The target was a DUF6916 domain-containing protein from Gammaproteobacteria.

Its sequence: MELFTYDRVQELVGQQIAVLHPETEQTQLQLTVTQVSRNKGLEHAFDAFSVELKGPPDLHCPQGTYRLSHPAFGTAELLLTPHAADSYHICISRKKAVS

The starting antibody Fv, numbered sequentially along each chain: VH: EVQLVESGGGLVQPGGSLRLSCAASGFTFSDYSMHWVRQAPGKGLEWVASISPDIDYTSYADSVKGRFTISADTSKNTAYLQMNSLRAEDTAVYYCARRPIRIYGGYPAFDYWGQGTLVTVSS VL: DIQMTQSPSSLSASVGDRVTITCRASQSIDYLLAWYQQKPGKAPKLLIYSATSLQSGVPSRFSGSRSGTDFTLTISSLQPEDFATYYCQQAGSFGSPSTFGQGTKVEIK

The two are predicted to dock like this:
Amino acid sequence: MELFTYDRVQELVGQQIAVLHPETEQTQLQLTVTQVSRNKGLEHAFDAFSVELKGPPDLHCPQGTYRLSHPAFGTAELLLTPHAADSYHICISRKKAVS
Amino acid sequence: EVQLVESGGGLVQPGGSLRLSCAASGFTFSDYSMHWVRQAPGKGLEWVASISPDIDYTSYADSVKGRFTISADTSKNTAYLQMNSLRAEDTAVYYCARRPIRIYGGYPAFDYWGQGTLVTVSS
Amino acid sequence: DIQMTQSPSSLSASVGDRVTITCRASQSIDYLLAWYQQKPGKAPKLLIYSATSLQSGVPSRFSGSRSGTDFTLTISSLQPEDFATYYCQQAGSFGSPSTFGQGTKVEIK
């Protein structure tokens, strides 16, 4: 079940998400969720949202897919795109299930 | 071989100034943040200041804000600590250290340190 | 700022003893903790990073562990060359200043 959803993640603003080592699963750094935005034009057909995150200014994550962890969603493999050495976004676009 | 060499320490009067240098070699300077850590005689380690040149980020301990300025010259692979309005409590050995700035590019820790340079602030 | 409370401040032990040094963070730092060894007149040397990972070239008698905000450095069988002062450090989180514990001086009987 996909748990990295707008409803769950919007509750995490101000909280920290762990970035895990791919082999050992030990936390390598934490990213603070600073903003969660929804794309208003697509919300009826898609679970579409963006997450802005802030990290340590002296420990950088290059663009790539990372294993991210928080109790609210467990773990997720997500594409992290840097805007700067200490700021990142995650962009989610999923078709909504019919139910 | 990774080397960090501090220089510029010495004896100075209260209220005076000194500029410390940390010359780096044996690694790609822009892959690391640079840090000053001091140790007063017989005391523990105290972080002083950090610089991440790639993002123009600096940060300072409360005890030195407004008096010390950290900078870097990437063309010379050198970090600097300008120390103004020096006080007796600034007397210490000043170490420079590096820390990787990228996840998985190294450890979130100070893996190499210089030998230190002594600053004595005394009347 | 995150405070690191290290204990004991000093200890004496015999060669071969198991030595345990603890460090408590004032708030959660997850695994973002390092341990350093400093011998008299020398710069600190990294032993353990990410709370439990052994730095290259460090003897396997050194190990680190975490339980919540409590971190432990263990020397399983103390050697004469382990006479030193040991420091924990919360290793750079959220742009906060890096902070060190007060240090633990280990003396060999």

All the structures and binding effects here were predicted by computer, not measured in a laboratory.

Round one changed VH tyrosine 104 to glutamine and VL aspartate 30 to threonine, in a starting design with no reliable pose from which to read contacts. With both mutations, predicted affinity fell, and the start remained the current lead. The variant could not be placed either, leaving the loss unexplained.

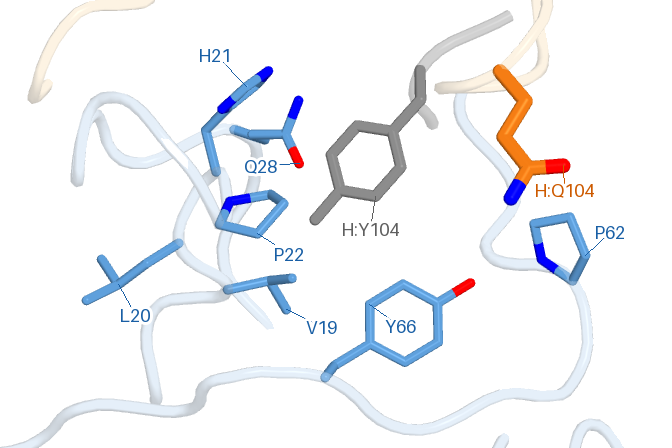
VH tyrosine 104 (old side chain, gray) to glutamine (new, orange), with target residues in blue, including His21, Pro22 and Tyr66. Throughout, dashed lines are the polar contacts of just the one model drawn; some don't hold up in repeat predictions, and the text doesn't count them.

Round two paired VL aspartate 30 to threonine with VL leucine 32 to lysine, again without known contacts. In our computational screen, the pair was predicted to weaken binding and was dropped. No trustworthy pose emerged to suggest why.

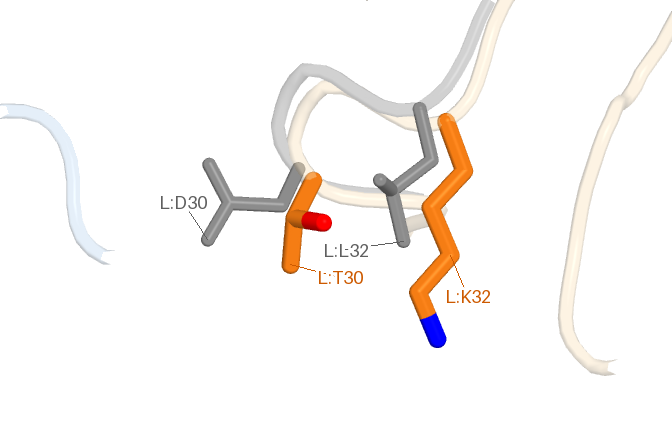
VL aspartate 30 to threonine and leucine 32 to lysine, with the old binder overlaid on the new pose and no target residue nearby.

Round three changed VH tyrosine 104 to phenylalanine in the still unplaced start. This was expected to raise affinity, and it became the current lead. A credible pose appeared, with the ring against target His21, Pro22, Gln28 and Tyr66. Only a hydroxyl had gone, suggesting that this patch preferred a ring without a polar tip.

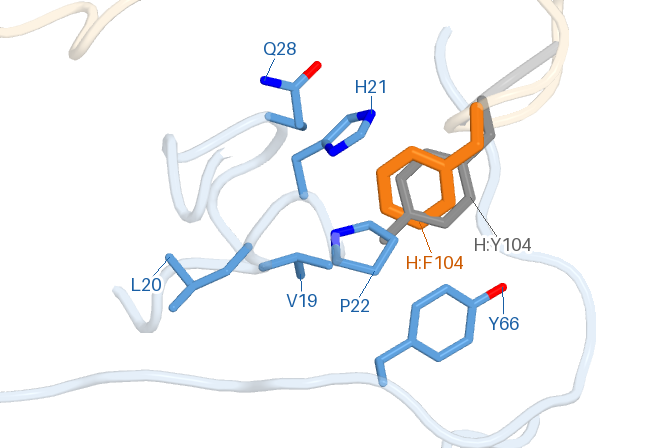
VH tyrosine 104 to phenylalanine, beside target His21, Pro22, Gln28 and Tyr66.

Round four changed VH tyrosine 57 to valine and VH arginine 99 to tyrosine. VH Tyr57 had rested on target Pro57 and Asp58; the arginine had touched target Leu59 and held Asp58 through a salt bridge and a hydrogen bond to its backbone. When the binder carried both, modelled affinity fell sharply, and neither was kept. The pose became uncertain, plausibly because both mutations disturbed the grip on Asp58.

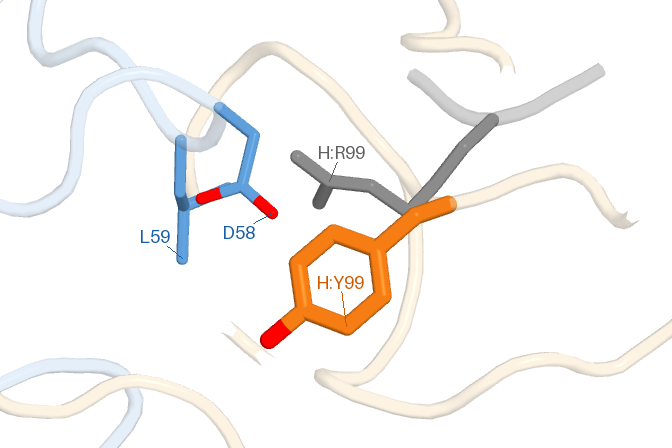
VH arginine 99 to tyrosine, beside target Asp58 and Leu59.

Round five changed VH isoleucine 103 to glutamine and VL serine 93 to phenylalanine. The isoleucine had nestled among target Val19, Gln28, Leu29, Cys61 and Tyr66, pairing backbones with His60; the serine had grazed target Pro56. The pair was predicted to weaken binding greatly and was discarded. No dependable pose remained. A polar amide in a largely greasy pocket could have been responsible, as could bulk at VL 93.

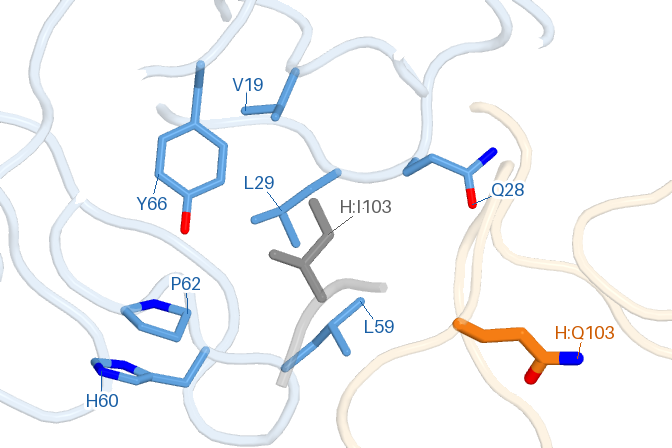
VH isoleucine 103 to glutamine, overlaid on the earlier pose near target Val19, Leu29 and Tyr66.

Round six changed VH isoleucine 101, which had shared a backbone hydrogen bond with target His60, to phenylalanine. The mutation was expected to raise affinity and was carried forward. The bond survived, and the ring lay against target Asp58 and His60, probably helping through its broader surface. VH His35 also reached target Asp58, and VH Tyr57 reached target Ala85.

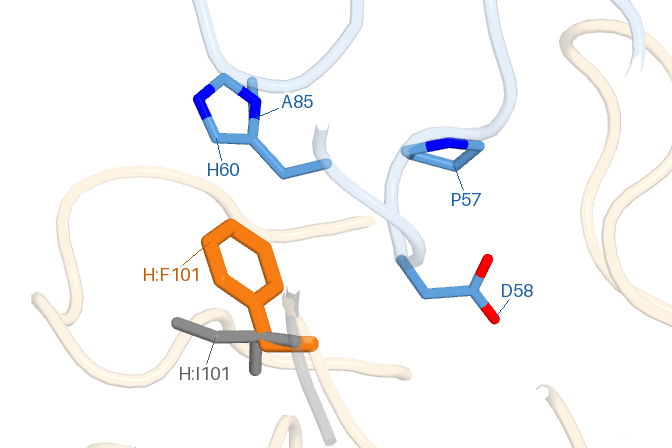
VH isoleucine 101 to phenylalanine, beside target Asp58 and His60.

Round seven changed VL leucine 32 to tyrosine and VL serine 93 to glycine. The leucine had lain along target Thr27 through Gln30, and the serine had hydrogen-bonded to that Gln30. With these two mutations, computed affinity rose, and both joined the current lead. In a shifted pose, the tyrosine bonded to the backbone of target Gln28 and touched Leu59, while the glycine backbone bonded to target Asp58. VH Ile55 met target His60; VL Asp30 left target Thr27, and VH His35 left Asp58. The new hydrogen bonds may have outweighed the losses, though neither mutation could be credited alone.

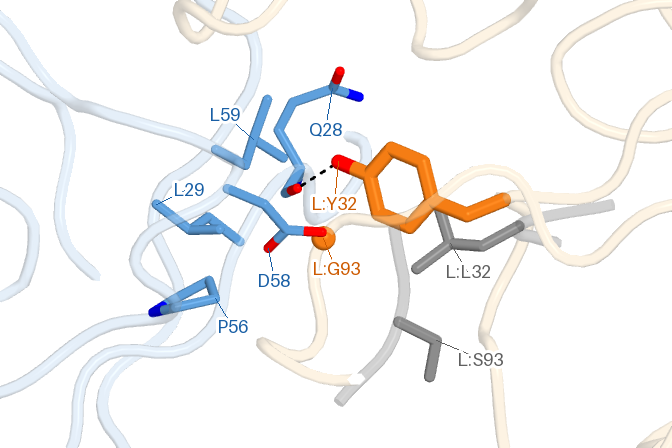
VL leucine 32 to tyrosine and serine 93 to glycine, with the old binder overlaid on the new pose near target Gln28, Asp58 and Leu59.

Round eight changed VH tyrosine 57 to tryptophan and VH phenylalanine 104 to glycine. The tyrosine had touched target Pro57 and Asp58, and the phenylalanine target His21, Pro22, Gln28 and Tyr66. Our screen predicted much weaker binding, so the current lead stood. The pose moved: tryptophan kept the tyrosine's partners, but glycine only brushed Gln28, and VH Ile103 lost target Val19 and Leu29. The missing ring seemed the likelier cause.

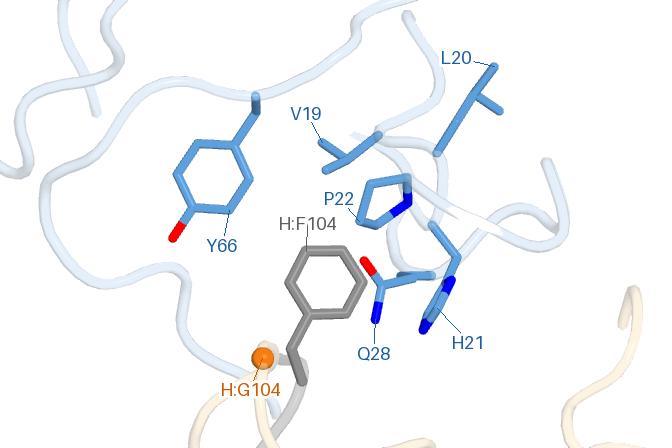
VH phenylalanine 104 to glycine, beside target His21, Pro22, Gln28 and Tyr66.

Round nine changed VL serine 96, which had scarcely reached target Asp58, to tyrosine. This was expected to raise affinity and was retained. The ring covered target Pro57 and Asp58, although VH Tyr57 lost Asp58 and VL Tyr32 lost target Leu59. Aromatic faces sit well against proline, which may explain the gain.

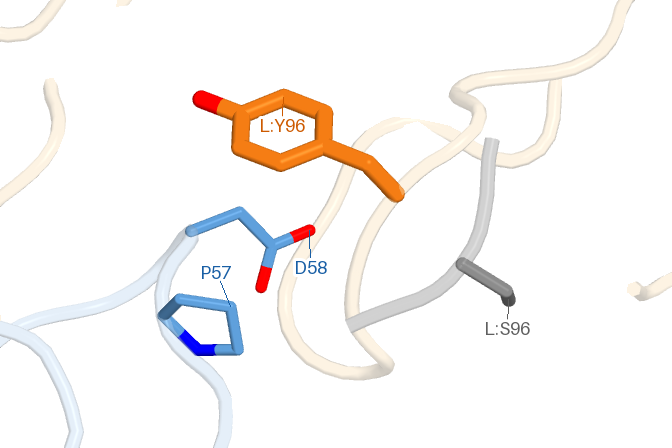
VL serine 96 to tyrosine, beside target Pro57 and Asp58.

Round ten changed VH isoleucine 55 to leucine and VH phenylalanine 104 to glycine. The isoleucine had contacted target His60 and Ala85, and the phenylalanine its patch around target Pro22. With both in place, predicted affinity dropped steeply, and they were set aside. The binder could no longer be placed reliably, perhaps again for want of the ring.

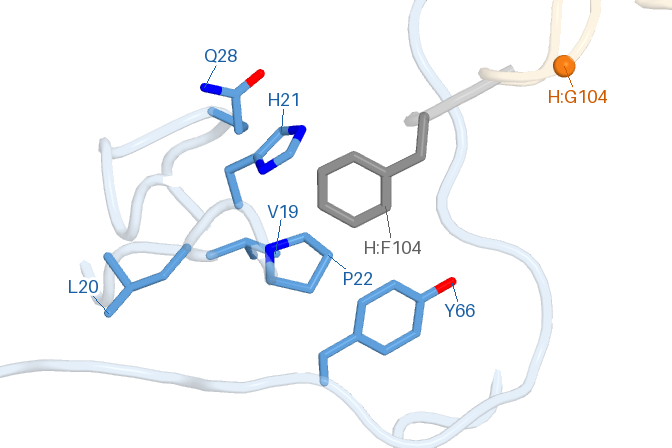
VH phenylalanine 104 to glycine, overlaid on the earlier pose near target His21, Pro22 and Tyr66.

Round eleven changed VL alanine 91, which had no lasting target contact, to glycine. The mutation was predicted to weaken binding severely and was rejected. Glycine made no lasting contact either, yet the pose shifted. VH residues 101 to 103 gained contacts, while VH Ile55 lost target His60 and Ala85, and VH Tyr57 lost Ala85. The alanine may have steadied the binding loops from behind.

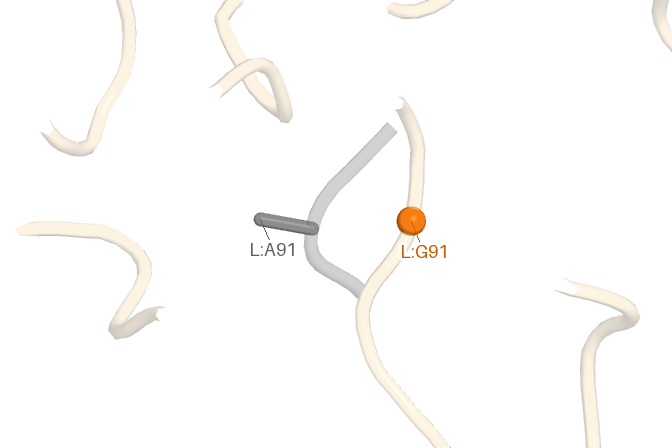
VL alanine 91 to glycine, with the old binder overlaid on the new pose and no target residue nearby.

Round twelve changed VH phenylalanine 101 to isoleucine and VH arginine 102 to asparagine. The old side chains had leaned on target His60 and Pro62, respectively. The pair was expected to lower affinity substantially and went no further. Isoleucine kept only the backbone bond to His60, asparagine touched His60 and Pro62, and VH Ile103 lost target Val19. Losing the ring probably contributed, given round six, but the asparagine's share was unknown.

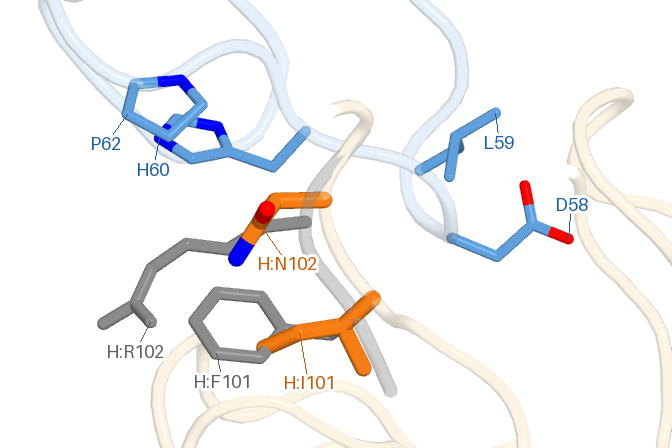
VH phenylalanine 101 to isoleucine and arginine 102 to asparagine, beside target His60 and Pro62.

Round thirteen changed VH isoleucine 55 and VH phenylalanine 104 both to leucine. The first had sat against target His60 and Ala85, the second against target His21, Pro22, Gln28 and Tyr66. With two leucines, modelled affinity fell far below that of the current lead, which stayed. No convincing pose remained, hinting that shape mattered as well as hydrophobicity at one or both sites.

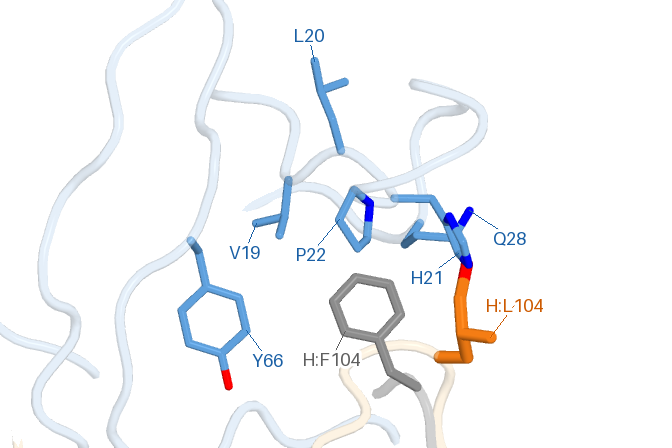
VH phenylalanine 104 to leucine, beside target His21, Pro22 and Tyr66.

Round fourteen changed VH tyrosine 57 to tryptophan and VL glycine 93 to glutamate. The tyrosine had touched target Pro57 and Ala85, and the glycine backbone had bonded to target Asp58. Our screen predicted far weaker binding, and both were dropped. The pose was unresolved, but a negative charge near Asp58 or crowding by either larger residue could have been the cause.

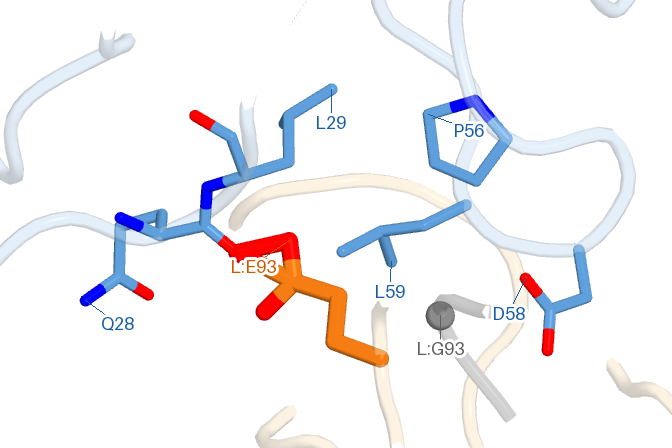
VL glycine 93 to glutamate, beside target Pro56, Asp58 and Leu59.

Round fifteen changed VH phenylalanine 101 to alanine and VH phenylalanine 104 to leucine. These rings had covered target His60 and the Pro22 patch, respectively. The mutations were expected to lower affinity greatly and were not kept. Alanine preserved only the backbone bond, while leucine reached target His21, Pro22 and Tyr66 but missed Gln28. The smaller side chains apparently could not replace the two flat rings.

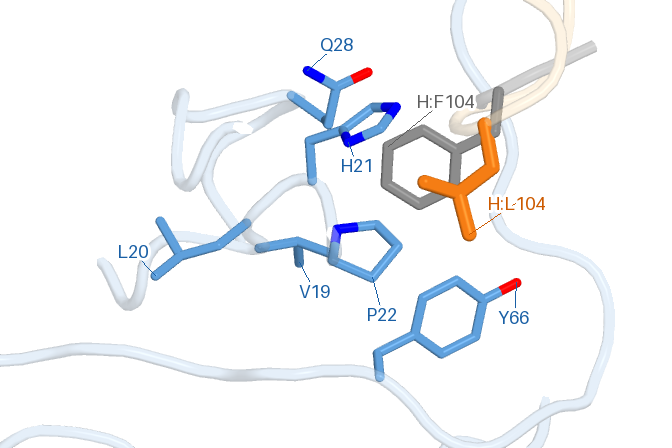
VH phenylalanine 104 to leucine, beside target His21, Pro22, Gln28 and Tyr66.

Round sixteen changed VH serine 52 to threonine and VL phenylalanine 94 to tyrosine. The serine had made no consistent contact, and the phenylalanine had skimmed target Pro56 and Asp58. With both mutations, predicted affinity rose, and they entered the current lead. Their own contacts were unchanged, though VL Tyr32 regained target Leu59. The contacts offered no clear explanation.

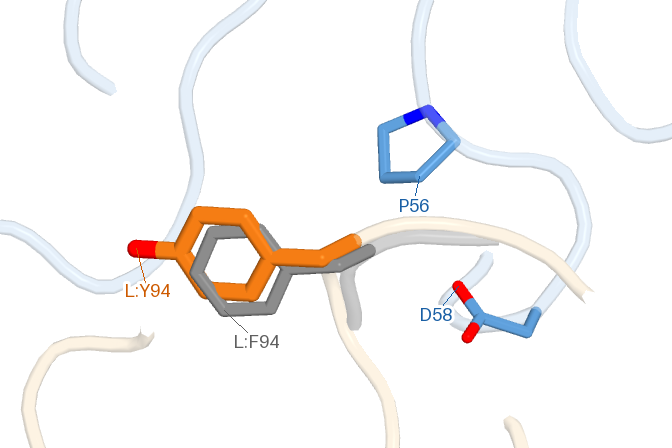
VL phenylalanine 94 to tyrosine, beside target Pro56 and Asp58.

That design was the best overall, with a confidently modelled interface and predicted binding far stronger than the start's. It had acquired VH Thr52, Phe101 and Phe104, and VL Tyr32, Gly93, Tyr94 and Tyr96.

Its sequence: VH: EVQLVESGGGLVQPGGSLRLSCAASGFTFSDYSMHWVRQAPGKGLEWVASITPDIDYTSYADSVKGRFTISADTSKNTAYLQMNSLRAEDTAVYYCARRPFRIFGGYPAFDYWGQGTLVTVSS VL: DIQMTQSPSSLSASVGDRVTITCRASQSIDYYLAWYQQKPGKAPKLLIYSATSLQSGVPSRFSGSRSGTDFTLTISSLQPEDFATYYCQQAGGYGYPSTFGQGTKVEIK

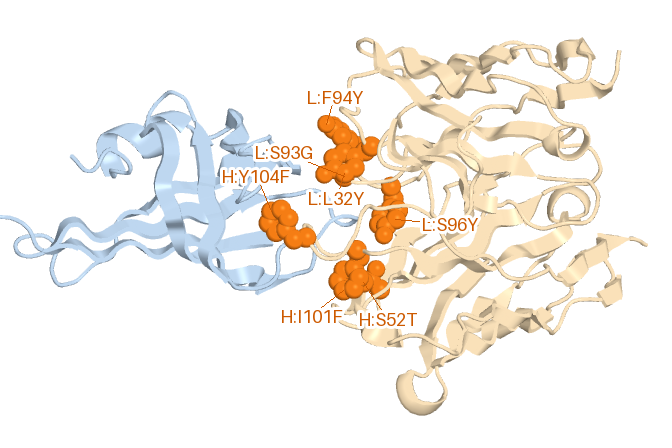
The whole final complex, with the target pale blue, the binder pale orange and side chains that differ from the start as orange spheres.

So what did this target want? The predictions favored a hydrophobic third loop in VH: phenylalanine at 104 against target His21, Pro22 and Tyr66, isoleucine at 103 beside target Val19 and Leu29, and phenylalanine at 101 on target His60, with backbone hydrogen bonds to that histidine. They favored surrounding target Asp58 with VH Arg99, the backbones of VL Gly93 and Gly95, and the ring of VL Tyr96, which also covered target Pro57. VL Tyr32 supplied a hydrogen bond to target Gln28, while VH Ile55 and Tyr57 rested against target Ala85.

The predictions argued against tyrosine at VH 104 and glycine at VL 91. From paired mutations, with blame less certain, they also discouraged removing the rings at VH 101 and 104, making VH 103 polar, replacing VH Arg99, and putting bulk or negative charge at VL 93.